Engineer: The target is a DUF4242 domain-containing protein from unclassified Myxococcales: MEWVVVERAFPEPLSDDEMRRMHDESKCVDLYRVTSIRSYLMPDRKRLVCVFQAPDAEAVRSFLRVNRSEGIVWPCTLHTP

The starting binder is a nanobody: QVQLQESGGGLVQPGGSLRLSCAASGDVSSIVAMGWYRQSPGKQRELVATIINVDGTPHVYSVKGRFTISRENAKNAWYLQMNSLKPEDTGVYYCHAHLEYFRRSWGQGTQVTVSS

Backbone model:
Amino acid sequence: MEWVVVERAFPEPLSDDEMRRMHDESKCVDLYRVTSIRSYLMPDRKRLVCVFQAPDAEAVRSFLRVNRSEGIVWPCTLHTP
Amino acid sequence: QVQLQESGGGLVQPGGSLRLSCAASGDVSSIVAMGWYRQSPGKQRELVATIINVDGTPHVYSVKGRFTISRENAKNAWYLQMNSLKPEDTGVYYCHAHLEYFRRSWGQGTQVTVSS
């Protein structure tokens, strides 16, 4: 299992309803052995950074691709200060 | 829309085998991943096995080496082969599909009982 970060940018600020819908949509990531750990919504509500545990970044990319979702996917290492 | 129907459950003795089937109908070409889940008495539903398609290549995972997920493309059917069954494998088994654009579907479930 690896750490994977996904950054998504949106043309309009995300509403609370849109955030709830995105959370519900993420429930099927389990089939990809992907676990949602946390998400960070920037103050303008137009940039979302999500942290996952996954078998690899390609599992996350496949999930996004089949759902026609865009995002920048970074496999990464957790560093704790 | 996709409809999923499980079959193949039943009563089996410890050490026995069962093959569960998941038949899909409707918008089957939209199915991009399939998994089997089980719910044991008093427990939450848990993933047992999954098959996903990564750029045309199937990737298969099973929580237990005794269980194998497979697909028969010609029949729009997915299978869970369960070998060396134990009493703790008793529960309701569900197939669950991920479709394009975040759509999902669950089957109704099939009961598996492993008992002497």

Where do they meet?

Analyst: On a mostly helical patch, spanning target Asp24 to Arg33 and Glu58 to Arg68. The binder's framework, CDR1 and CDR2 gather around target Leu31 and Tyr32, while CDR3 reaches target Asp24, Glu25, Asn67 and Arg68. Numbering is sequential along each chain, with no antibody scheme. Every structure and binding effect here is computed rather than measured.

Engineer: Do you estimate that the binder substitution Phe102→Leu strengthens, weakens or preserves binding?

Analyst: Weakens it greatly, by this estimate. In CDR3, Phe102 lies against target Glu25, Phe63 and Asn67, and its backbone hydrogen-bonds to that asparagine. With leucine, the binder has no reliable placement. The shorter, branched side chain may be unable to span this surface.

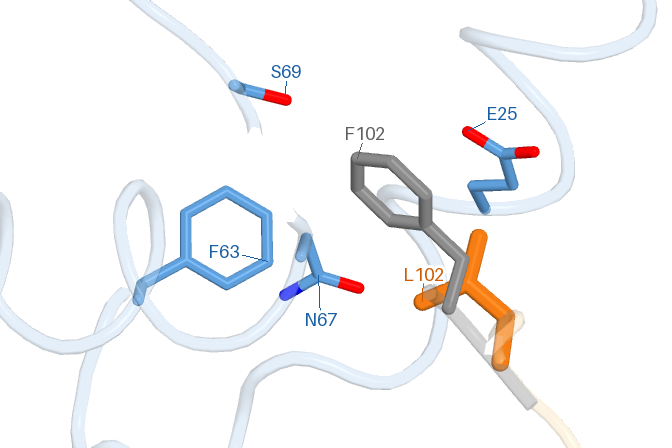
Phe102→Leu near target Glu25, Phe63 and Asn67, with the old side chain gray, the new one orange and target residues blue. Dashes in these pictures mark polar contacts in a single prediction; only those that persist from model to model count as bonds in the text.

Engineer: Does Asp55→Arg show enhanced predicted affinity over the best design so far?

Analyst: No, it is predicted to be sharply diminished. Asp55 in CDR2 only grazes target Arg65, yet the variant has no convincing docking position. Repulsion between the two arginines is a plausible cause.

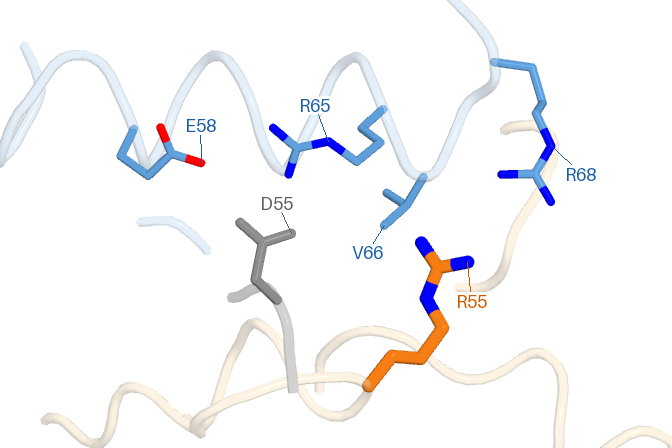
Asp55→Arg laid onto the earlier design's pose, near target Glu58 and Arg65.

Engineer: What is your verdict on Tyr101→Arg: a help, a hindrance or neither?

Analyst: A large predicted hindrance. Tyr101 in CDR3 rests against target Arg68, and its backbone hydrogen-bonds to target Asn67. The variant cannot be placed with confidence, perhaps because a ring suited to lying beside arginine gives way to another positive charge.

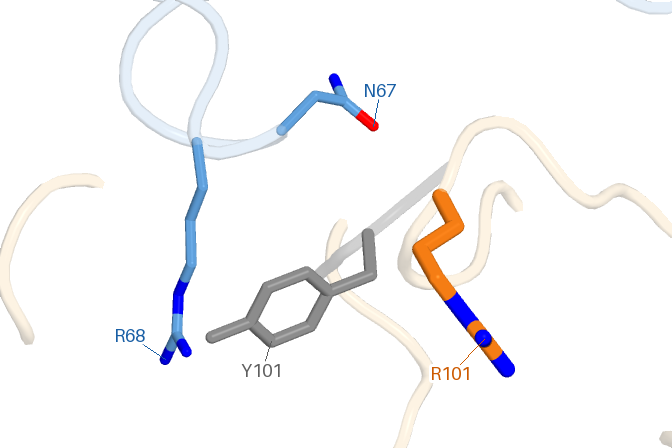
Tyr101→Arg beside target Asn67 and Arg68.

Engineer: Would Leu99→Arg + Tyr101→Ile be expected to strengthen, weaken or preserve binding?

Analyst: Weaken it greatly, by this estimate. Binder Leu99 only brushes target Asn67, whereas Tyr101 supplies the ring against target Arg68. No dependable complex emerges. Losing the ring may matter, but the two CDR3 changes cannot be separated.

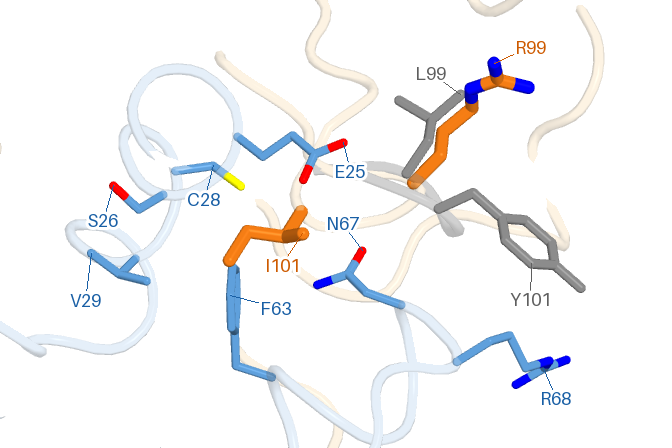
Leu99→Arg + Tyr101→Ile laid onto the earlier design's pose, near target Phe63, Asn67 and Arg68.

Engineer: Does Glu100→Asn + Arg104→Tyr enhance modelled affinity?

Analyst: No, modelled affinity is diminished. Two CDR3 salt bridges disappear, from Glu100 to target Arg68 and from Arg104 to target Asp24, along with a hydrogen bond to that aspartate's backbone. Asn100 skims target Val66 and Asn67, and Tyr104 finds no lasting partner, so little seems to compensate.

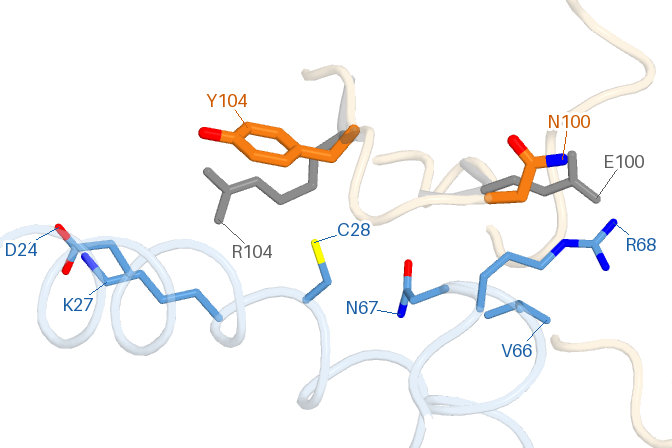
Glu100→Asn + Arg104→Tyr near target Asp24, Val66, Asn67 and Arg68.

Engineer: Is His98→Gln + Phe102→Thr a help, a hindrance or neither?

Analyst: A predicted hindrance. His98 in CDR3 nestles among target Cys28, Tyr32 and Phe63, hydrogen-bonding to target Tyr32 and Asn67. Glutamine retains only the packing against that tyrosine. Thr102 loses target Phe63, and binder positions 101, 102 and 104 each lose a hydrogen bond, which suggests that the whole loop sits less snugly.

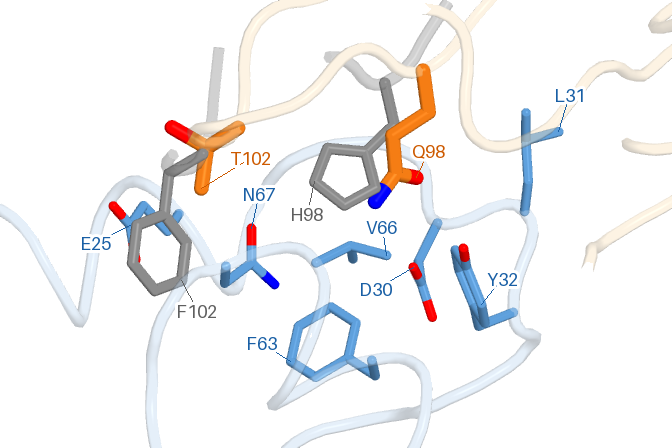
His98→Gln + Phe102→Thr near target Glu25, Tyr32, Phe63 and Asn67.

Engineer: What is your estimate for Ala33→Ile: stronger, weaker or preserved binding?

Analyst: Much weaker, by this estimate. Ala33 in CDR1 tucks its methyl group against target Leu31 and Tyr32. Isoleucine leaves the binder's position uncertain. Although those neighbours are hydrophobic, a side chain that branches so near the backbone probably crowds them.

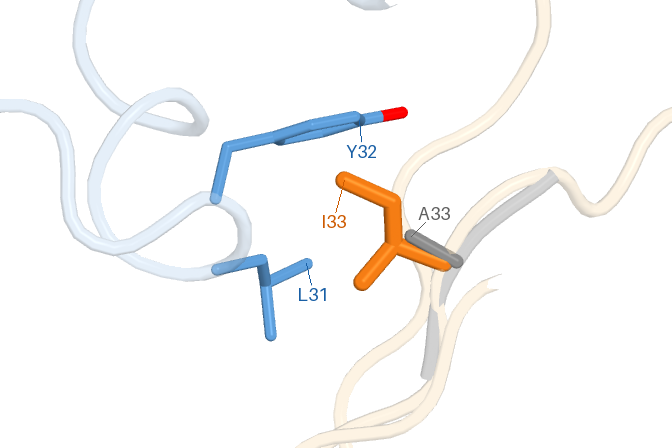
Ala33→Ile laid onto the earlier design's pose, beside target Leu31 and Tyr32.

Engineer: Does Ala97→Ser + Tyr101→Phe + Arg104→Met enhance computed affinity?

Analyst: No, computed affinity is diminished. Binder position 97 has only a glancing contact with target Leu31 either way. Phe101, lacking the hydroxyl, scarcely reaches target Arg68. Met104 trades the bonds to target Asp24 for packing against target Lys27 and Cys28. None of these CDR3 changes can be blamed individually.

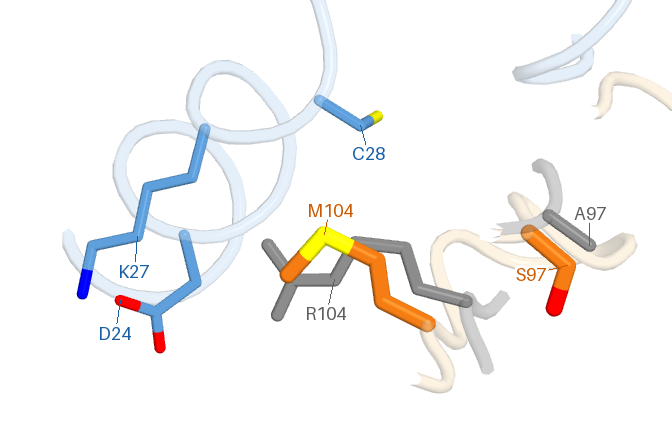
Arg104→Met + Ala97→Ser, shown with target Asp24, Lys27 and Cys28.

Engineer: What is your verdict on Val54→Ala + Glu100→Met + Phe102→Leu?

Analyst: A large predicted hindrance. Val54 in CDR2 only skirts target Glu58 and Ser62, while the other substitutions remove the charge paired with target Arg68 and the ring against target Phe63. No trustworthy arrangement results. Leu102 fares very badly alone in the first round, so it could be enough to explain this.

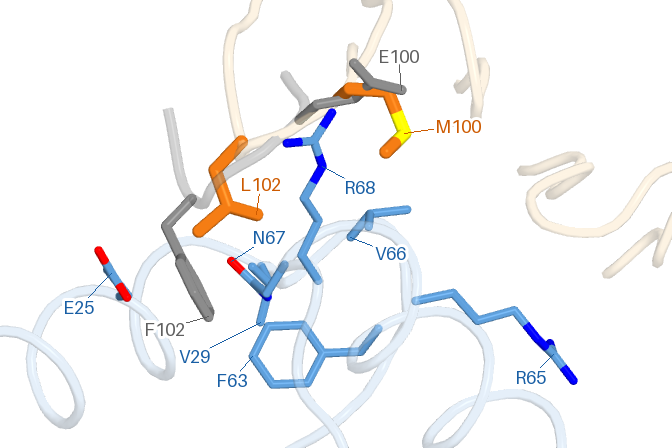
Glu100→Met + Phe102→Leu near target Glu25, Phe63, Asn67 and Arg68.

Engineer: Do you expect Tyr101→Thr to strengthen, weaken or preserve binding?

Analyst: Weaken it greatly, by this estimate. The binder again lacks a credible placement. Threonine keeps a hydroxyl but is probably too short to cover target Arg68 as the ring does. Since it is neutral, charge repulsion cannot be the whole explanation for this position's sensitivity.

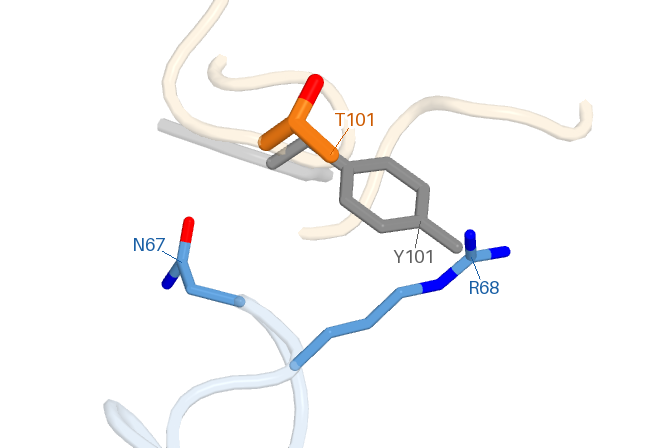
Tyr101→Thr beside target Asn67 and Arg68.

Engineer: Does Arg104→Gln show enhanced predicted affinity?

Analyst: No, it is predicted to be comparable. Glutamine gives up the bonds to target Asp24 and settles against target Cys28. Binder Phe102 picks up target Ser69, while binder His96 loses target Leu31. The salt bridge thus appears replaceable here, but the starting sequence remains the best design so far.

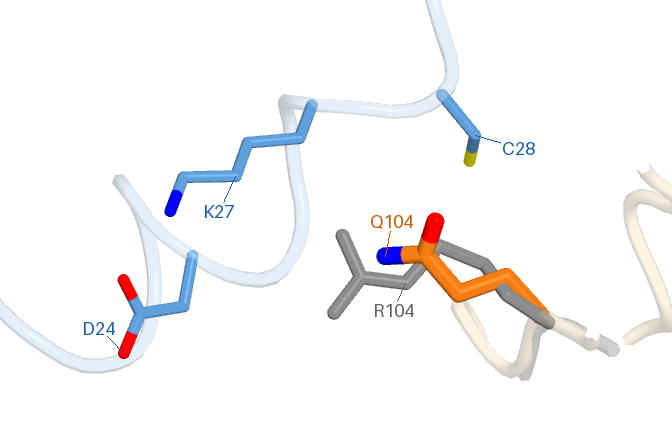
Arg104→Gln near target Asp24, Lys27 and Cys28.

Engineer: Is Thr50→Ser + Ile52→Trp a help, a hindrance or neither?

Analyst: A predicted hindrance. Both CDR2 positions keep their partners: Ser50 hydrogen-bonds to the backbone of target Leu31, and Trp52 lies against target Tyr32. However, packing around that leucine shifts from binder Tyr37 and His96 to Leu47 and His98, and His98 loses target Phe63. The bulky indole may be displacing the interface.

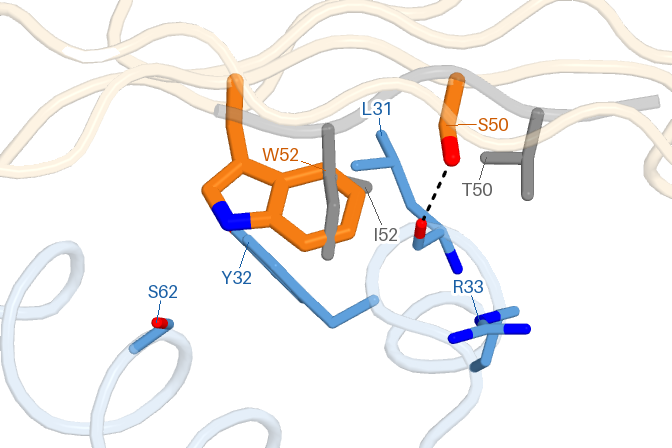
Thr50→Ser + Ile52→Trp near target Leu31, Tyr32 and Arg33.

Engineer: What do you estimate Val54→Leu + Asp55→Gly + Phe102→Asn does to binding?

Analyst: Weakens it, by this estimate. The two CDR2 positions lose their faint contacts. Asn102 hydrogen-bonds to target Asn67 but lacks the ring's packing, and binder His98 loses target Phe63 and its own bond to target Asn67. New packing elsewhere, against target Leu31 and Ala59, apparently falls short of compensating.

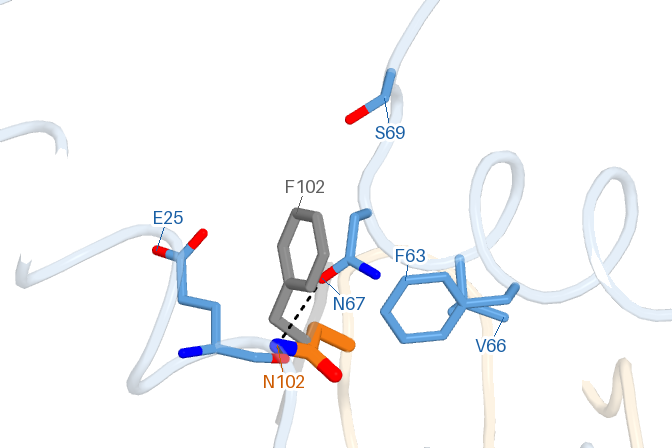
Phe102→Asn near target Glu25, Phe63 and Asn67.

Engineer: Does Thr50→Ile enhance modelled affinity?

Analyst: No, modelled affinity is greatly diminished. Binder Thr50 both touches target Leu31 and hydrogen-bonds to its backbone. With isoleucine, no well-defined complex is predicted. Replacing the hydroxyl with a larger hydrocarbon group removes the side chain's ability to form that bond and may also crowd the target's backbone.

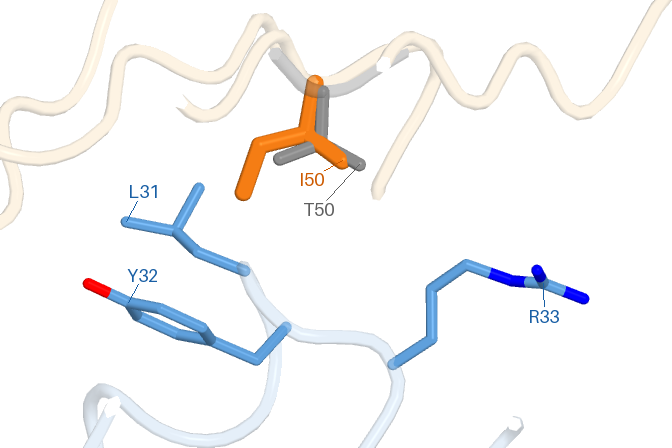
Thr50→Ile laid onto the earlier design's pose, near target Leu31, Tyr32 and Arg33.

Engineer: Is Val54→Ile + Leu99→Ile + Glu100→Gln a help, a hindrance or neither?

Analyst: A predicted help. Binder Ile54, one carbon larger, turns a glancing touch on target Ser62 into packing. Ile99 stays marginal, and Gln100 gives up the salt bridge to target Arg68. Binder Tyr101, Phe102 and Arg104 gain contacts with target Asn67, Ser69 and Lys27, respectively. CDR3 may be seated better, though no single substitution can take the credit. All three carry forward.

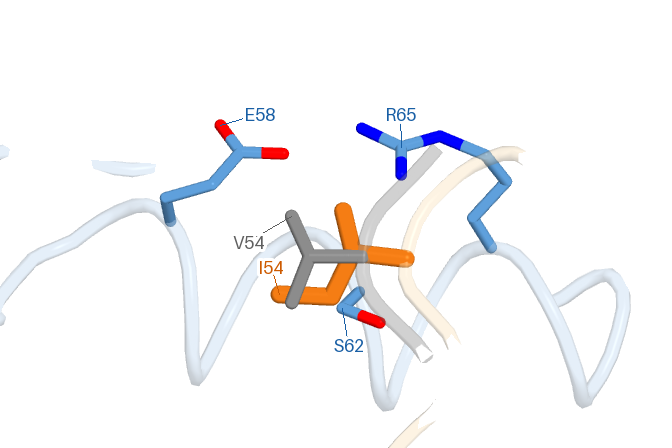
Val54→Ile near target Glu58, Ser62 and Arg65.

Engineer: On that design, do you estimate that Phe102→Arg strengthens, weakens or preserves binding?

Analyst: Strengthens it, by this estimate. Arginine loses the ring's packing against target Phe63 and Ser69 but still lies along target Glu25 and Asn67. It adds a salt bridge to that glutamate and hydrogen bonds to the backbone of target Asn67 and Arg68. Binder His98 gains target Val66, while binder Tyr101 loses its hold on target Val66 and Asn67. Arginine's reach and charged tip probably supply what leucine, threonine and asparagine cannot. This becomes the best design so far.

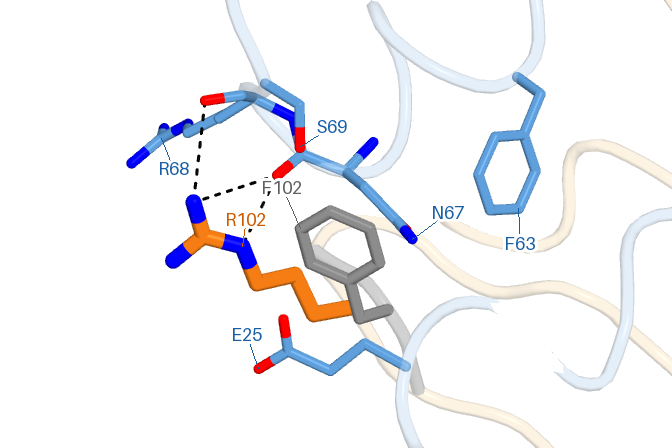
Phe102→Arg near target Glu25, Phe63, Asn67 and Arg68.

Engineer: Does Ile99→Glu + Arg104→Tyr enhance computed affinity?

Analyst: No, computed affinity is diminished. Binder position 99 only grazes target Val66 with either side chain. Tyr104 keeps contact with target Cys28 but loses the salt bridge to target Asp24 and the packing against target Lys27. Binder Tyr101 regains a backbone hydrogen bond to target Val66, apparently too little to offset those losses or any cost of the new negative charge.

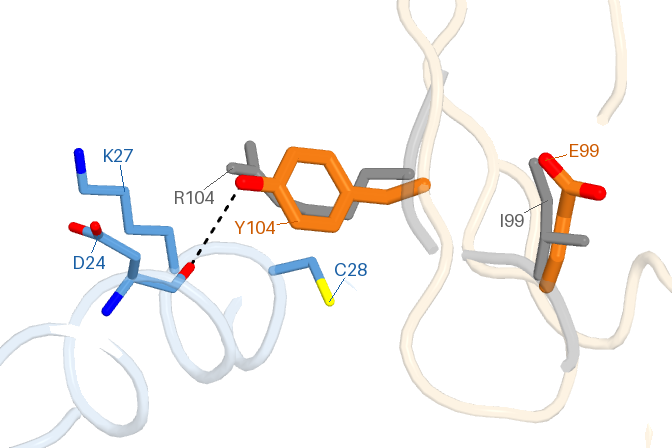
Ile99→Glu + Arg104→Tyr, shown with target Asp24, Lys27 and Cys28.

Engineer: What is your verdict on Gln100→Glu + Arg104→Ser?

Analyst: A large predicted hindrance. Restoring binder Glu100 does not restore its bridge to target Arg68, and even glutamine's faint touch on target Val66 goes. Ser104 loses target Asp24 and Lys27 and hardly reaches target Cys28. Binder Arg102 loses its backbone bond to target Asn67 and comes near the like charge of target Arg8, while binder His96 leaves target Leu31. Together these changes suggest that CDR3 slips.

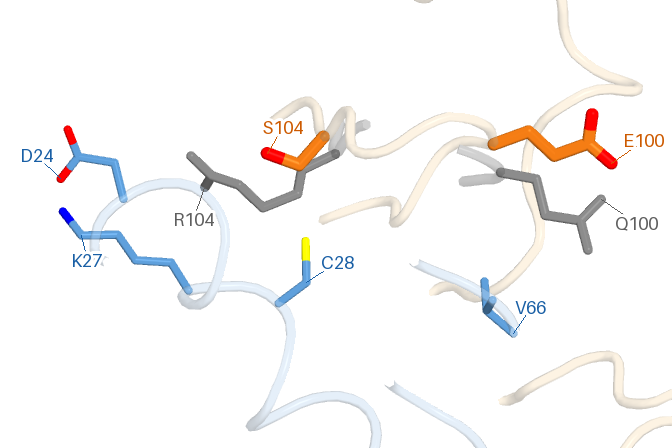
Gln100→Glu + Arg104→Ser near target Asp24, Lys27, Cys28 and Val66.

Engineer: Do you expect Ala33→Asn + Ile99→Val to strengthen, weaken or preserve binding?

Analyst: Strengthen it, by this estimate. Binder Asn33 gives up alanine's contact with target Leu31 but stays against target Tyr32 and now hydrogen-bonds to it. Val99, like isoleucine, only brushes target Val66. Binder Tyr37 gains a hydrogen bond to the backbone of target Leu31, the backbone of binder Asn53 bonds to target Ser62, and binder Arg104 adds packing against target Asp24. Asparagine is polar and branches farther out than isoleucine, which may explain why it fits at 33, though this round does not isolate it. Both substitutions are kept.

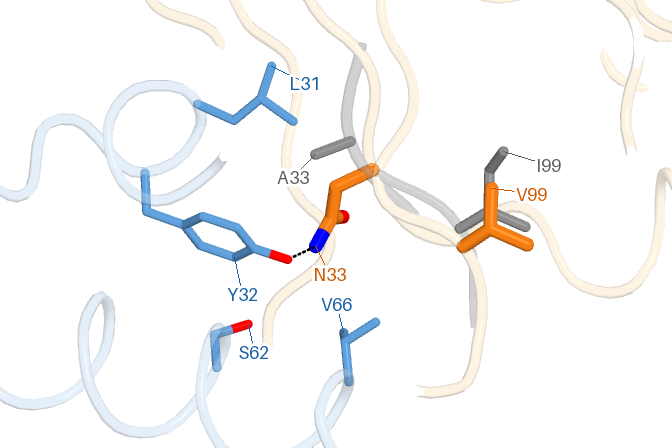
Ala33→Asn + Ile99→Val near target Leu31, Tyr32, Ser62 and Val66.

Engineer: Which design is best overall?

Analyst: The one carrying Ala33→Asn + Val54→Ile + Leu99→Val + Glu100→Gln + Phe102→Arg. It is predicted to bind far better than the start, with a confidently modelled interface. Its sequence is: QVQLQESGGGLVQPGGSLRLSCAASGDVSSIVNMGWYRQSPGKQRELVATIINIDGTPHVYSVKGRFTISRENAKNAWYLQMNSLKPEDTGVYYCHAHVQYRRRSWGQGTQVTVSS

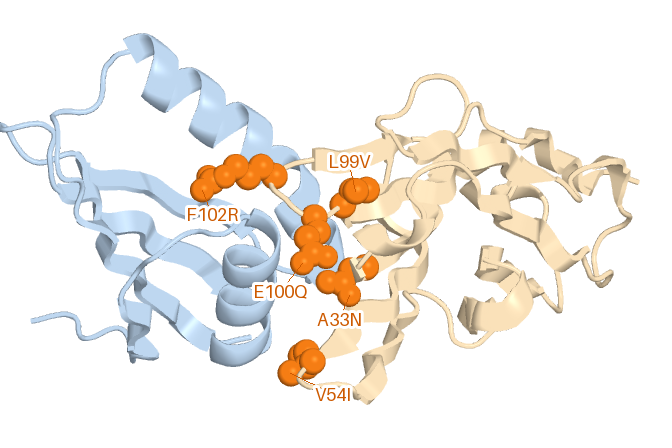
The whole final complex, with the target pale blue, the binder pale orange and side chains that differ from the start as orange spheres.

Engineer: What does this target want from a binder?

Analyst: Around target Leu31 and Tyr32, the predictions favor side chains that both fit closely and hydrogen-bond: binder Asn33, Tyr37, Thr50 and His98, supported by packing from Ile52. They strongly disfavor isoleucine at 33 or 50, despite the hydrophobic neighbours.

In CDR3, they favor tyrosine at 101 against target Arg68 and a long, positive side chain at 102, where arginine pairs with target Glu25 and bonds to the target's backbone. At 104, arginine reaches target Asp24 and glutamine does about as well in the starting design, while tyrosine, methionine and serine appear only in poorer combinations. Ile54, Val99 and neutral Gln100 are favored as parts of combinations, with their individual worth unknown.

The predictions also argue against leucine at 102, threonine at 101, and arginine at 55 or 101, where the target presents arginines of its own. They favor positive charge where it can reach the acidic pair, target Asp24 and Glu25.